Scientist: A tryptophan on one of the target's helices stands out at this site. The target is ribosomal protein L11 methyltransferase from Gammaproteobacteria, possibly just one domain of it, and the binder is a 68-residue minibinder.

Target sequence: MQQWHQLEFTLKSKFFDIVEDYLFNNHAGSVTRIDKSDDIVSIVVLYENHHNIELIITILEQEFKDILTSQINYEVIKDQQWEAAWLYDYEPIEIGKNIVVYPNWRQPPQDNKHTYIIVDPSIAFGCGNHETTKMCLEWLEMYVTKNSTVLDYGCGTGVLAIGAVKLGAKYAEGIDIDPNSIESSQKNAQENGVTEKTQFSDNPPTQKFDLVVANIFSNVLISLVENITTSLKQGGRLALSGIIENQVDEVQEVFTKHGISFEQPKQLGQWFLLDGIKNGF

Starting binder: QRARLSRRNLRLLRLTLPRQASDIPAPPRFSVERDQRRNPDRLRVPVTARRRDGSIISFIVYQPAPAR

How do they meet?

Colleague: That tryptophan, Trp86, touches the binder's Leu17, Pro27 and Pro28. The binder's first helix lies against target Trp4, Leu46 and Trp82, while its third strand pairs with the target backbone at Val31 and Arg33. All structures and binding effects here are computed, with no binder made or tested.

Scientist: What does Arg8→Gly do?

Colleague: It is predicted to be tolerated, and the running best stays as it is. Arg8, in the first helix, forms a salt bridge with target Glu48, whereas glycine has no lasting contact. The binder moves, also giving up contacts with target Leu46 and Trp86. The bridge appears dispensable.

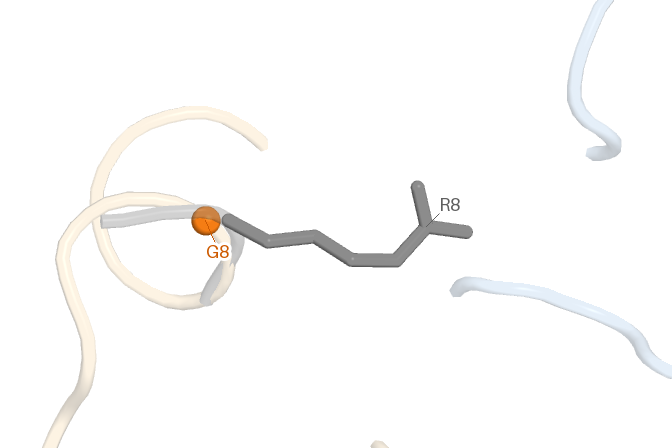
Arg8→Gly, with no target residue near enough to draw; close-ups show the old side chain in gray, the new in orange and target residues in blue. Dashes in these pictures mark polar contacts in a single prediction; some don't hold up in repeat predictions, and the text doesn't count them.

Scientist: And Pro64→Glu?

Colleague: By the model, this mutant is far less likely to bind. Pro64, in the third strand, rests against target Phe24, and with glutamate there the binder cannot be placed reliably. A charge is probably a poor substitute for a nonpolar ring beside that aromatic side chain.

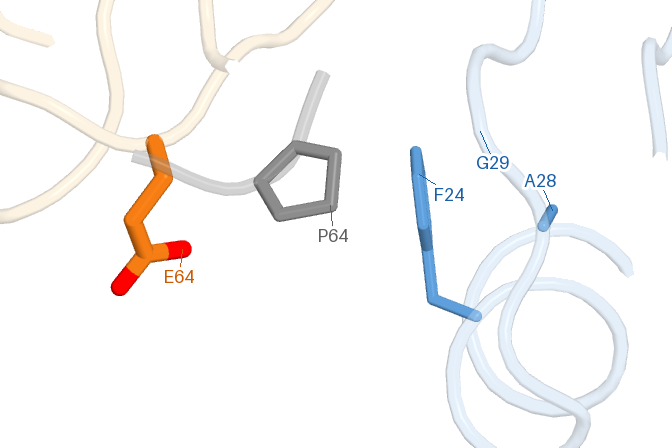
Pro64→Glu laid onto the earlier pose, with target Phe24, Ala28 and Gly29.

Scientist: How does Arg19→His + Arg38→Lys fare?

Colleague: The pair is predicted to be severely damaging. Helical Arg19 hydrogen-bonds to target Gln6, bridges to Glu75 and leans on Ile77, while Arg38, in a loop, bridges to target Asp17 and Glu20. Histidine is shorter and mostly neutral, and lysine offers fewer hydrogen-bond donors than arginine. Either could matter, but the mutant has no dependable pose to help separate them.

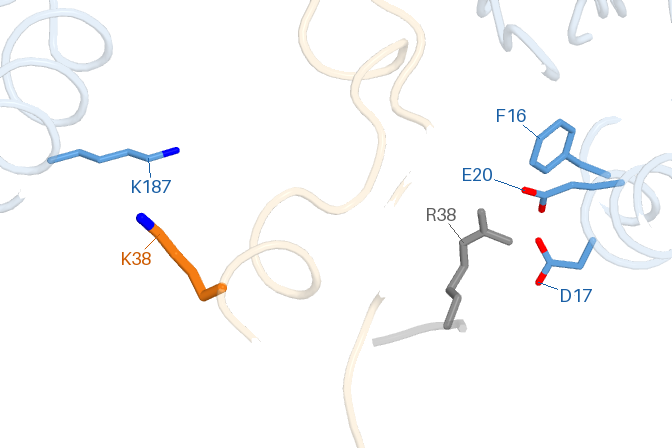
Arg38→Lys laid onto the earlier pose, with target Phe16, Asp17, Glu20 and Lys187.

Scientist: What about Gln1→Glu + Pro18→Ser?

Colleague: Predicted affinity is higher, and this mutant becomes the running best. Neither residue at position 1 holds on to the target. In the helix, Pro18 touches target Trp82 and Ala84, whereas Ser18 meets Trp86. The binder resettles, bringing its Arg2 against target Phe217, Arg4 to Asp178 and Arg14 to Asp120, while its Leu17 and Pro28 leave Trp86. Removing proline may relax the helix, though neither mutation can be credited alone.

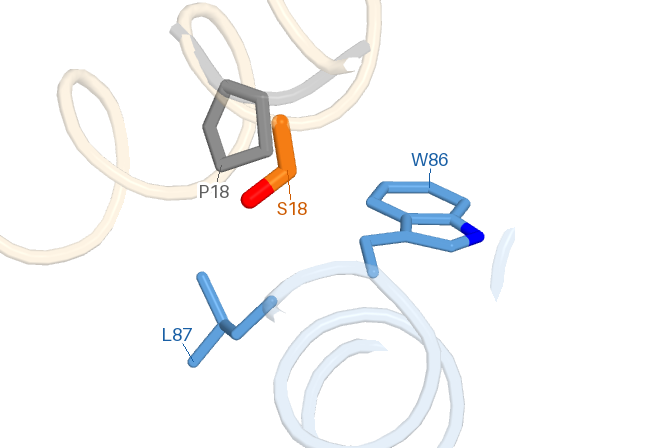
Pro18→Ser, with target Trp86 and Leu87.

Scientist: Building on that, what happens with Leu5→Tyr + Arg19→Pro?

Colleague: Predicted affinity is about the same, so neither is kept. Tyr5 grazes target Trp105, where leucine has no steady partner. Pro19 only brushes target Gln6 and Ile77, lacking arginine's hydrogen bond and salt bridge. As the binder shifts, its new Arg2, Arg4 and Arg14 contacts go, but its Ala21 and Ile24 reach target Trp86, which may compensate.

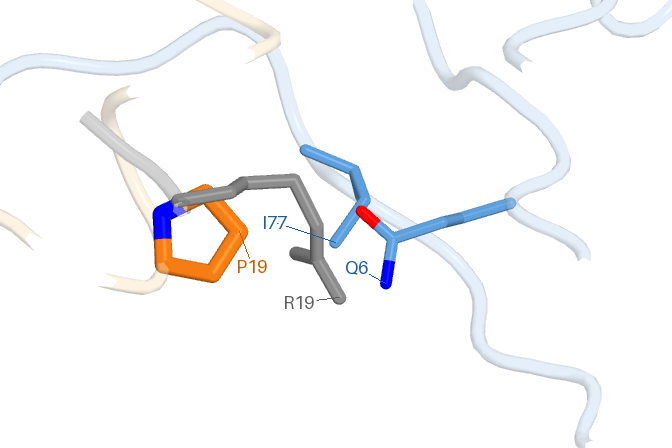
Arg19→Pro, with target Gln6 and Ile77.

Scientist: And the charge reversal Arg11→Glu?

Colleague: It is predicted to be tolerated, without displacing the running best. This helix position loses its salt bridge to target Asp79, and glutamate finds no replacement. The bridges from binder Arg38 to target Asp21 and from Arg42 to Glu20 also lapse. Positive charge at position 11 seems to add little.

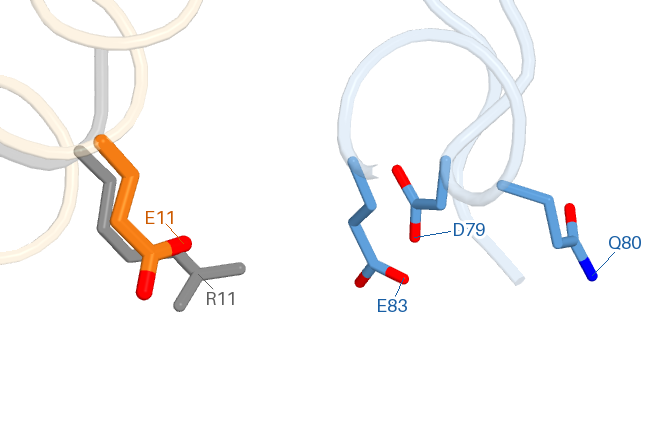
Arg11→Glu, with target Asp79, Gln80 and Glu83.

Scientist: What comes of Pro28→Ile?

Colleague: It is predicted to destabilize the complex. In the running best, this loop proline lies against target Tyr90, but isoleucine makes no lasting contact. Binder Pro25 reaches target Trp271 as the chain moves, and the salt bridges to target Asp178 and Asp120 disappear. Proline's rigidity may shape the loop in a way a nonpolar side chain alone cannot.

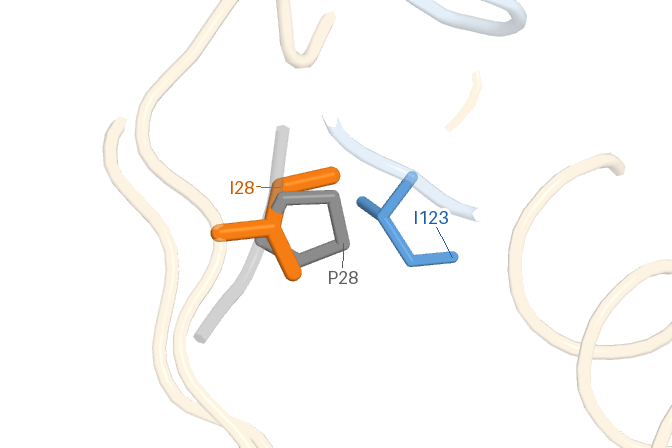
Pro28→Ile, with target Ile123.

Scientist: How about Arg42→Val + Ile60→Leu?

Colleague: Predicted affinity is lower. Arg42, in the second strand, touches target Phe24 and forms salt bridges with Glu20 and Asp21, and valine keeps only the Phe24 contact. Leu60 preserves the backbone hydrogen bond to target Arg33 and also leans against that residue. Leaving the acidic patch without Arg42 is a plausible cause, but the mutations come together, and binder Arg2 and Arg4 lose their partners too.

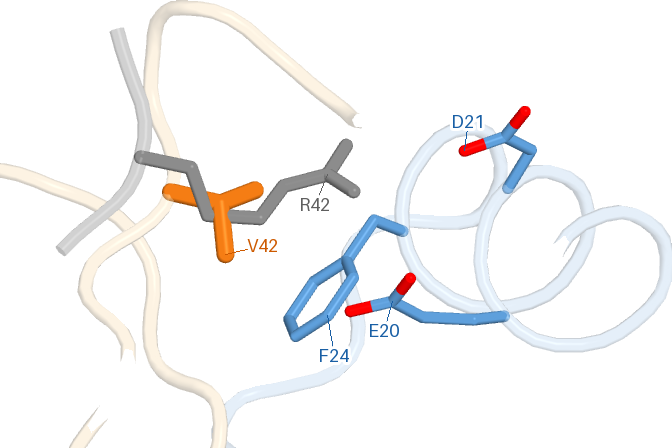
Arg42→Val, with target Glu20, Asp21 and Phe24.

Scientist: What is the outcome for Arg19→Tyr + Pro64→Val?

Colleague: The model makes this mutant less likely to bind. Tyr19 lies against target Ile77 and Trp82 but drops the polar links to Gln6 and Glu75. Val64 still meets target Phe24, as suits a nonpolar residue. The binder moves and loses its bridges to target Asp178 and Asp120. The mutant carrying Pro19 sheds those same links without a net cost, so they do not fully explain the result.

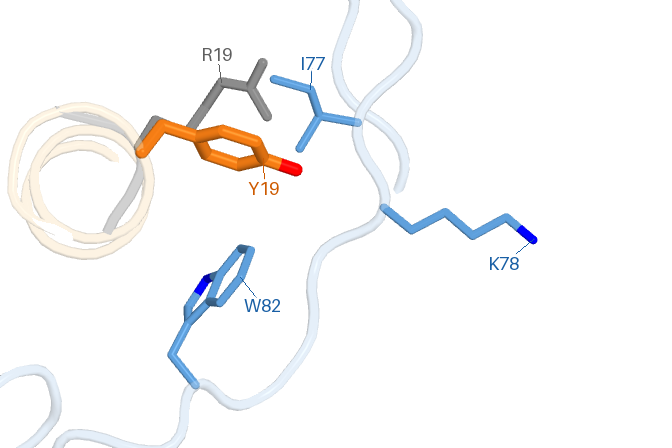
Arg19→Tyr, with target Ile77, Lys78 and Trp82.

Scientist: And Arg4→Met + Gln63→Asp?

Colleague: Together they are predicted to destabilize the complex greatly, and no trustworthy pose emerges. Methionine cannot replace the salt bridge from the loop residue Arg4 to target Asp178. Gln63, in the third strand, rests on target Ser30, and aspartate is both shorter and charged. Both mutations make the binder more negative against an acidic site, but their shares of the damage are unknown.

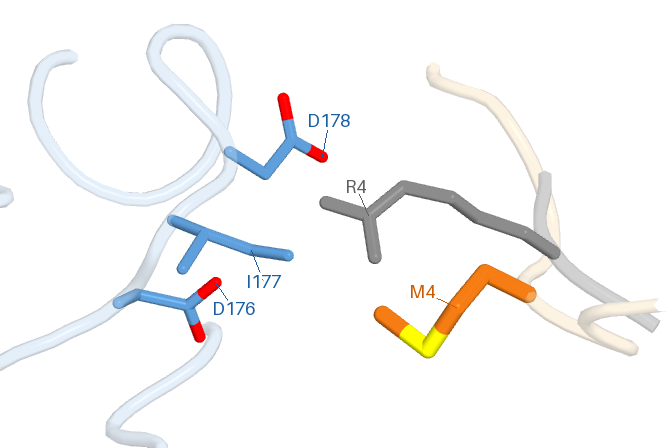
Arg4→Met laid onto the earlier pose, with target Asp176, Ile177 and Asp178.

Scientist: What does Arg7→Ile change?

Colleague: Predicted affinity hardly moves, and the running best stands. Helical Arg7 touches target Asn180 and bridges to Glu183, while isoleucine holds neither. In the altered pose, bridges to target Asp178 and Asp79 go, but binder Leu17 and Ile24 settle against target Trp86. Nonpolar contact may be offsetting the lost charge pairs.

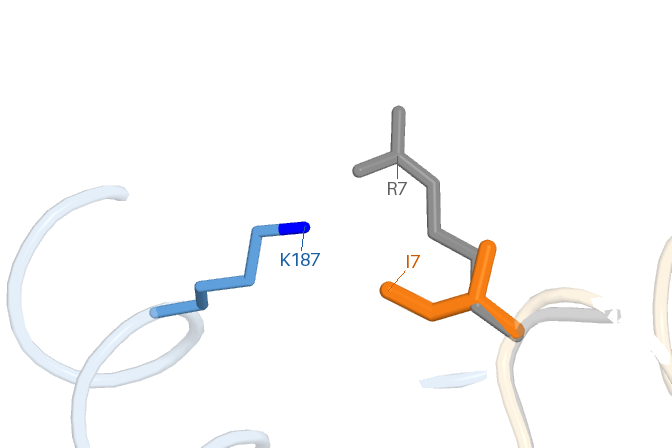
Arg7→Ile, with target Lys187.

Scientist: What about Arg19→Lys on its own?

Colleague: It is predicted to be damaging. Lysine keeps the target Glu75 bridge and Ile77 contact but loses Gln6. The binder slides, regaining contacts with target Trp86 while losing Tyr90 and a backbone hydrogen bond to Glu91. Charge alone evidently does not reproduce arginine here. Since the Pro19 mutant is tolerated without the Gln6 hydrogen bond, the wider rearrangement may matter too.

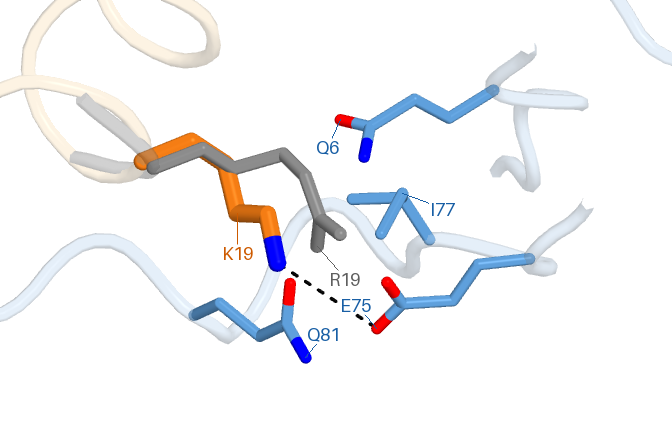
Arg19→Lys, with target Gln6, Glu75, Ile77 and Gln81.

Scientist: How does Leu15→Ile do?

Colleague: It is predicted to be advantageous and joins Glu1 and Ser18 in the running best. Both side chains sit among target Trp4, Leu46 and Trp82, so the partners alone do not explain the gain. Isoleucine branches nearer the backbone and may seat the helix differently. Binder Arg11 now reaches target Trp4, Arg14 reaches Leu87, and Leu17 returns to Trp86. The gain comes despite losing the target Phe217 contact and the bridges to Asp178 and Asp79.

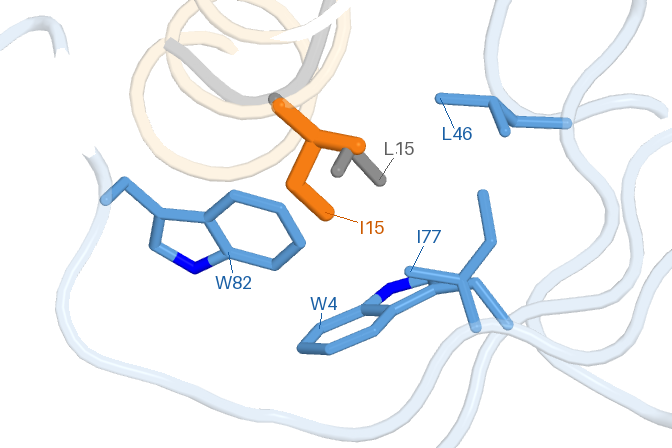
Leu15→Ile, with target Trp4, Leu46, Ile77 and Trp82.

Scientist: From there, what about Arg11→Lys?

Colleague: By the model, it is about as likely to bind, and is not carried forward. Lysine keeps arginine's contact with target Trp4 and restores the salt bridge to Asp79. That fits the glutamate result: neither removing nor adding this bridge seems to count for much.

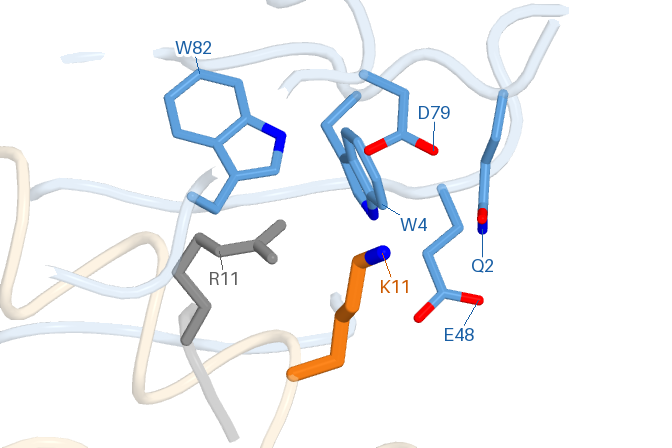
Arg11→Lys, with target Gln2, Trp4, Glu48, Asp79 and Trp82.

Scientist: And Leu12→Phe?

Colleague: The mutation is predicted to be tolerated, leaving the running best unchanged. Leu12, in the helix, touches target Gly29 and Leu46. The larger ring keeps both and extends to Trp4 and Glu48, while binder Arg11 gains a bridge to Glu48. There appears to be room for bulk, but no clear reward.

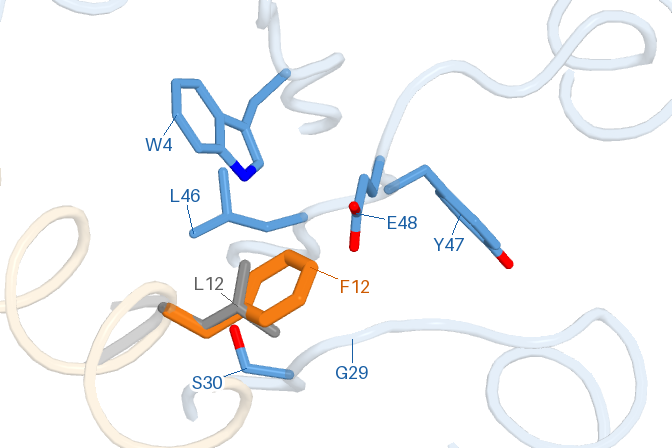
Leu12→Phe, with target Trp4, Gly29, Leu46 and Glu48.

Scientist: What happens with Gln63→Asn?

Colleague: Predicted affinity is lower. Glutamine rests against target Ser30, whereas asparagine, one carbon shorter, only skims Phe24, Gly29 and Ser30. The binder shifts, and its Arg11 leaves target Trp4 for Asp79. Reach probably matters here, which also fits the poor showing of the mutant containing Asp63.

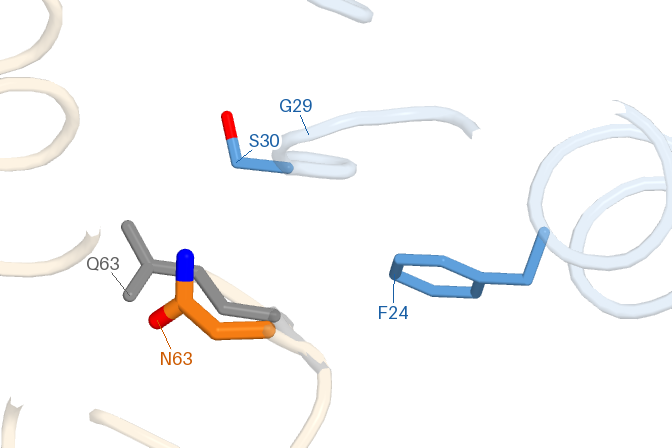
Gln63→Asn, with target Phe24, Gly29 and Ser30.

Scientist: Which design comes out best overall?

Colleague: The one carrying Gln1→Glu + Leu15→Ile + Pro18→Ser. Its predicted affinity is far higher than the starting binder's, and its interface is modelled with confidence.

Final binder: ERARLSRRNLRLLRITLSRQASDIPAPPRFSVERDQRRNPDRLRVPVTARRRDGSIISFIVYQPAPAR

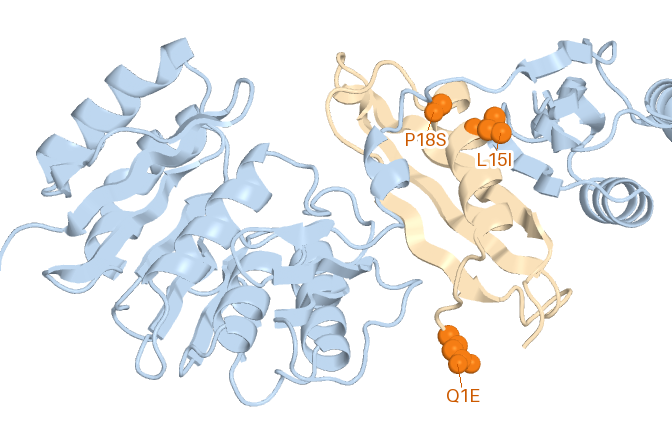
The whole final complex, with the target in pale blue, the binder in pale orange and side chains that differ from the start as orange spheres.

Scientist: So what does this target want from a binder?

Colleague: The predictions favor a helix with nonpolar side chains against the target's aromatic residues: isoleucine at 15 among Trp4, Leu46 and Trp82, leucine at 17 against Trp86, and leucine or phenylalanine at 12. Serine at 18 is favored in company with Glu1, and proline suits loop position 28.

The third strand anchors the other side, with binder Ile60 and Tyr62 hydrogen-bonding to the target backbone, glutamine at 63 reaching target Ser30, and proline at 64 against Phe24. Binder Arg38 and Arg42 complement target Asp17, Glu20 and Asp21, although each is changed only alongside another mutation. Arginine is the safest choice at 19, facing target Gln6 and Glu75.

The predictions argue against glutamate at 64, a shorter side chain at 63, isoleucine at 28 and lysine at 19. They also offer little reason to chase salt bridges from binder positions 7, 8 and 11, which can be lost with little change in predicted affinity.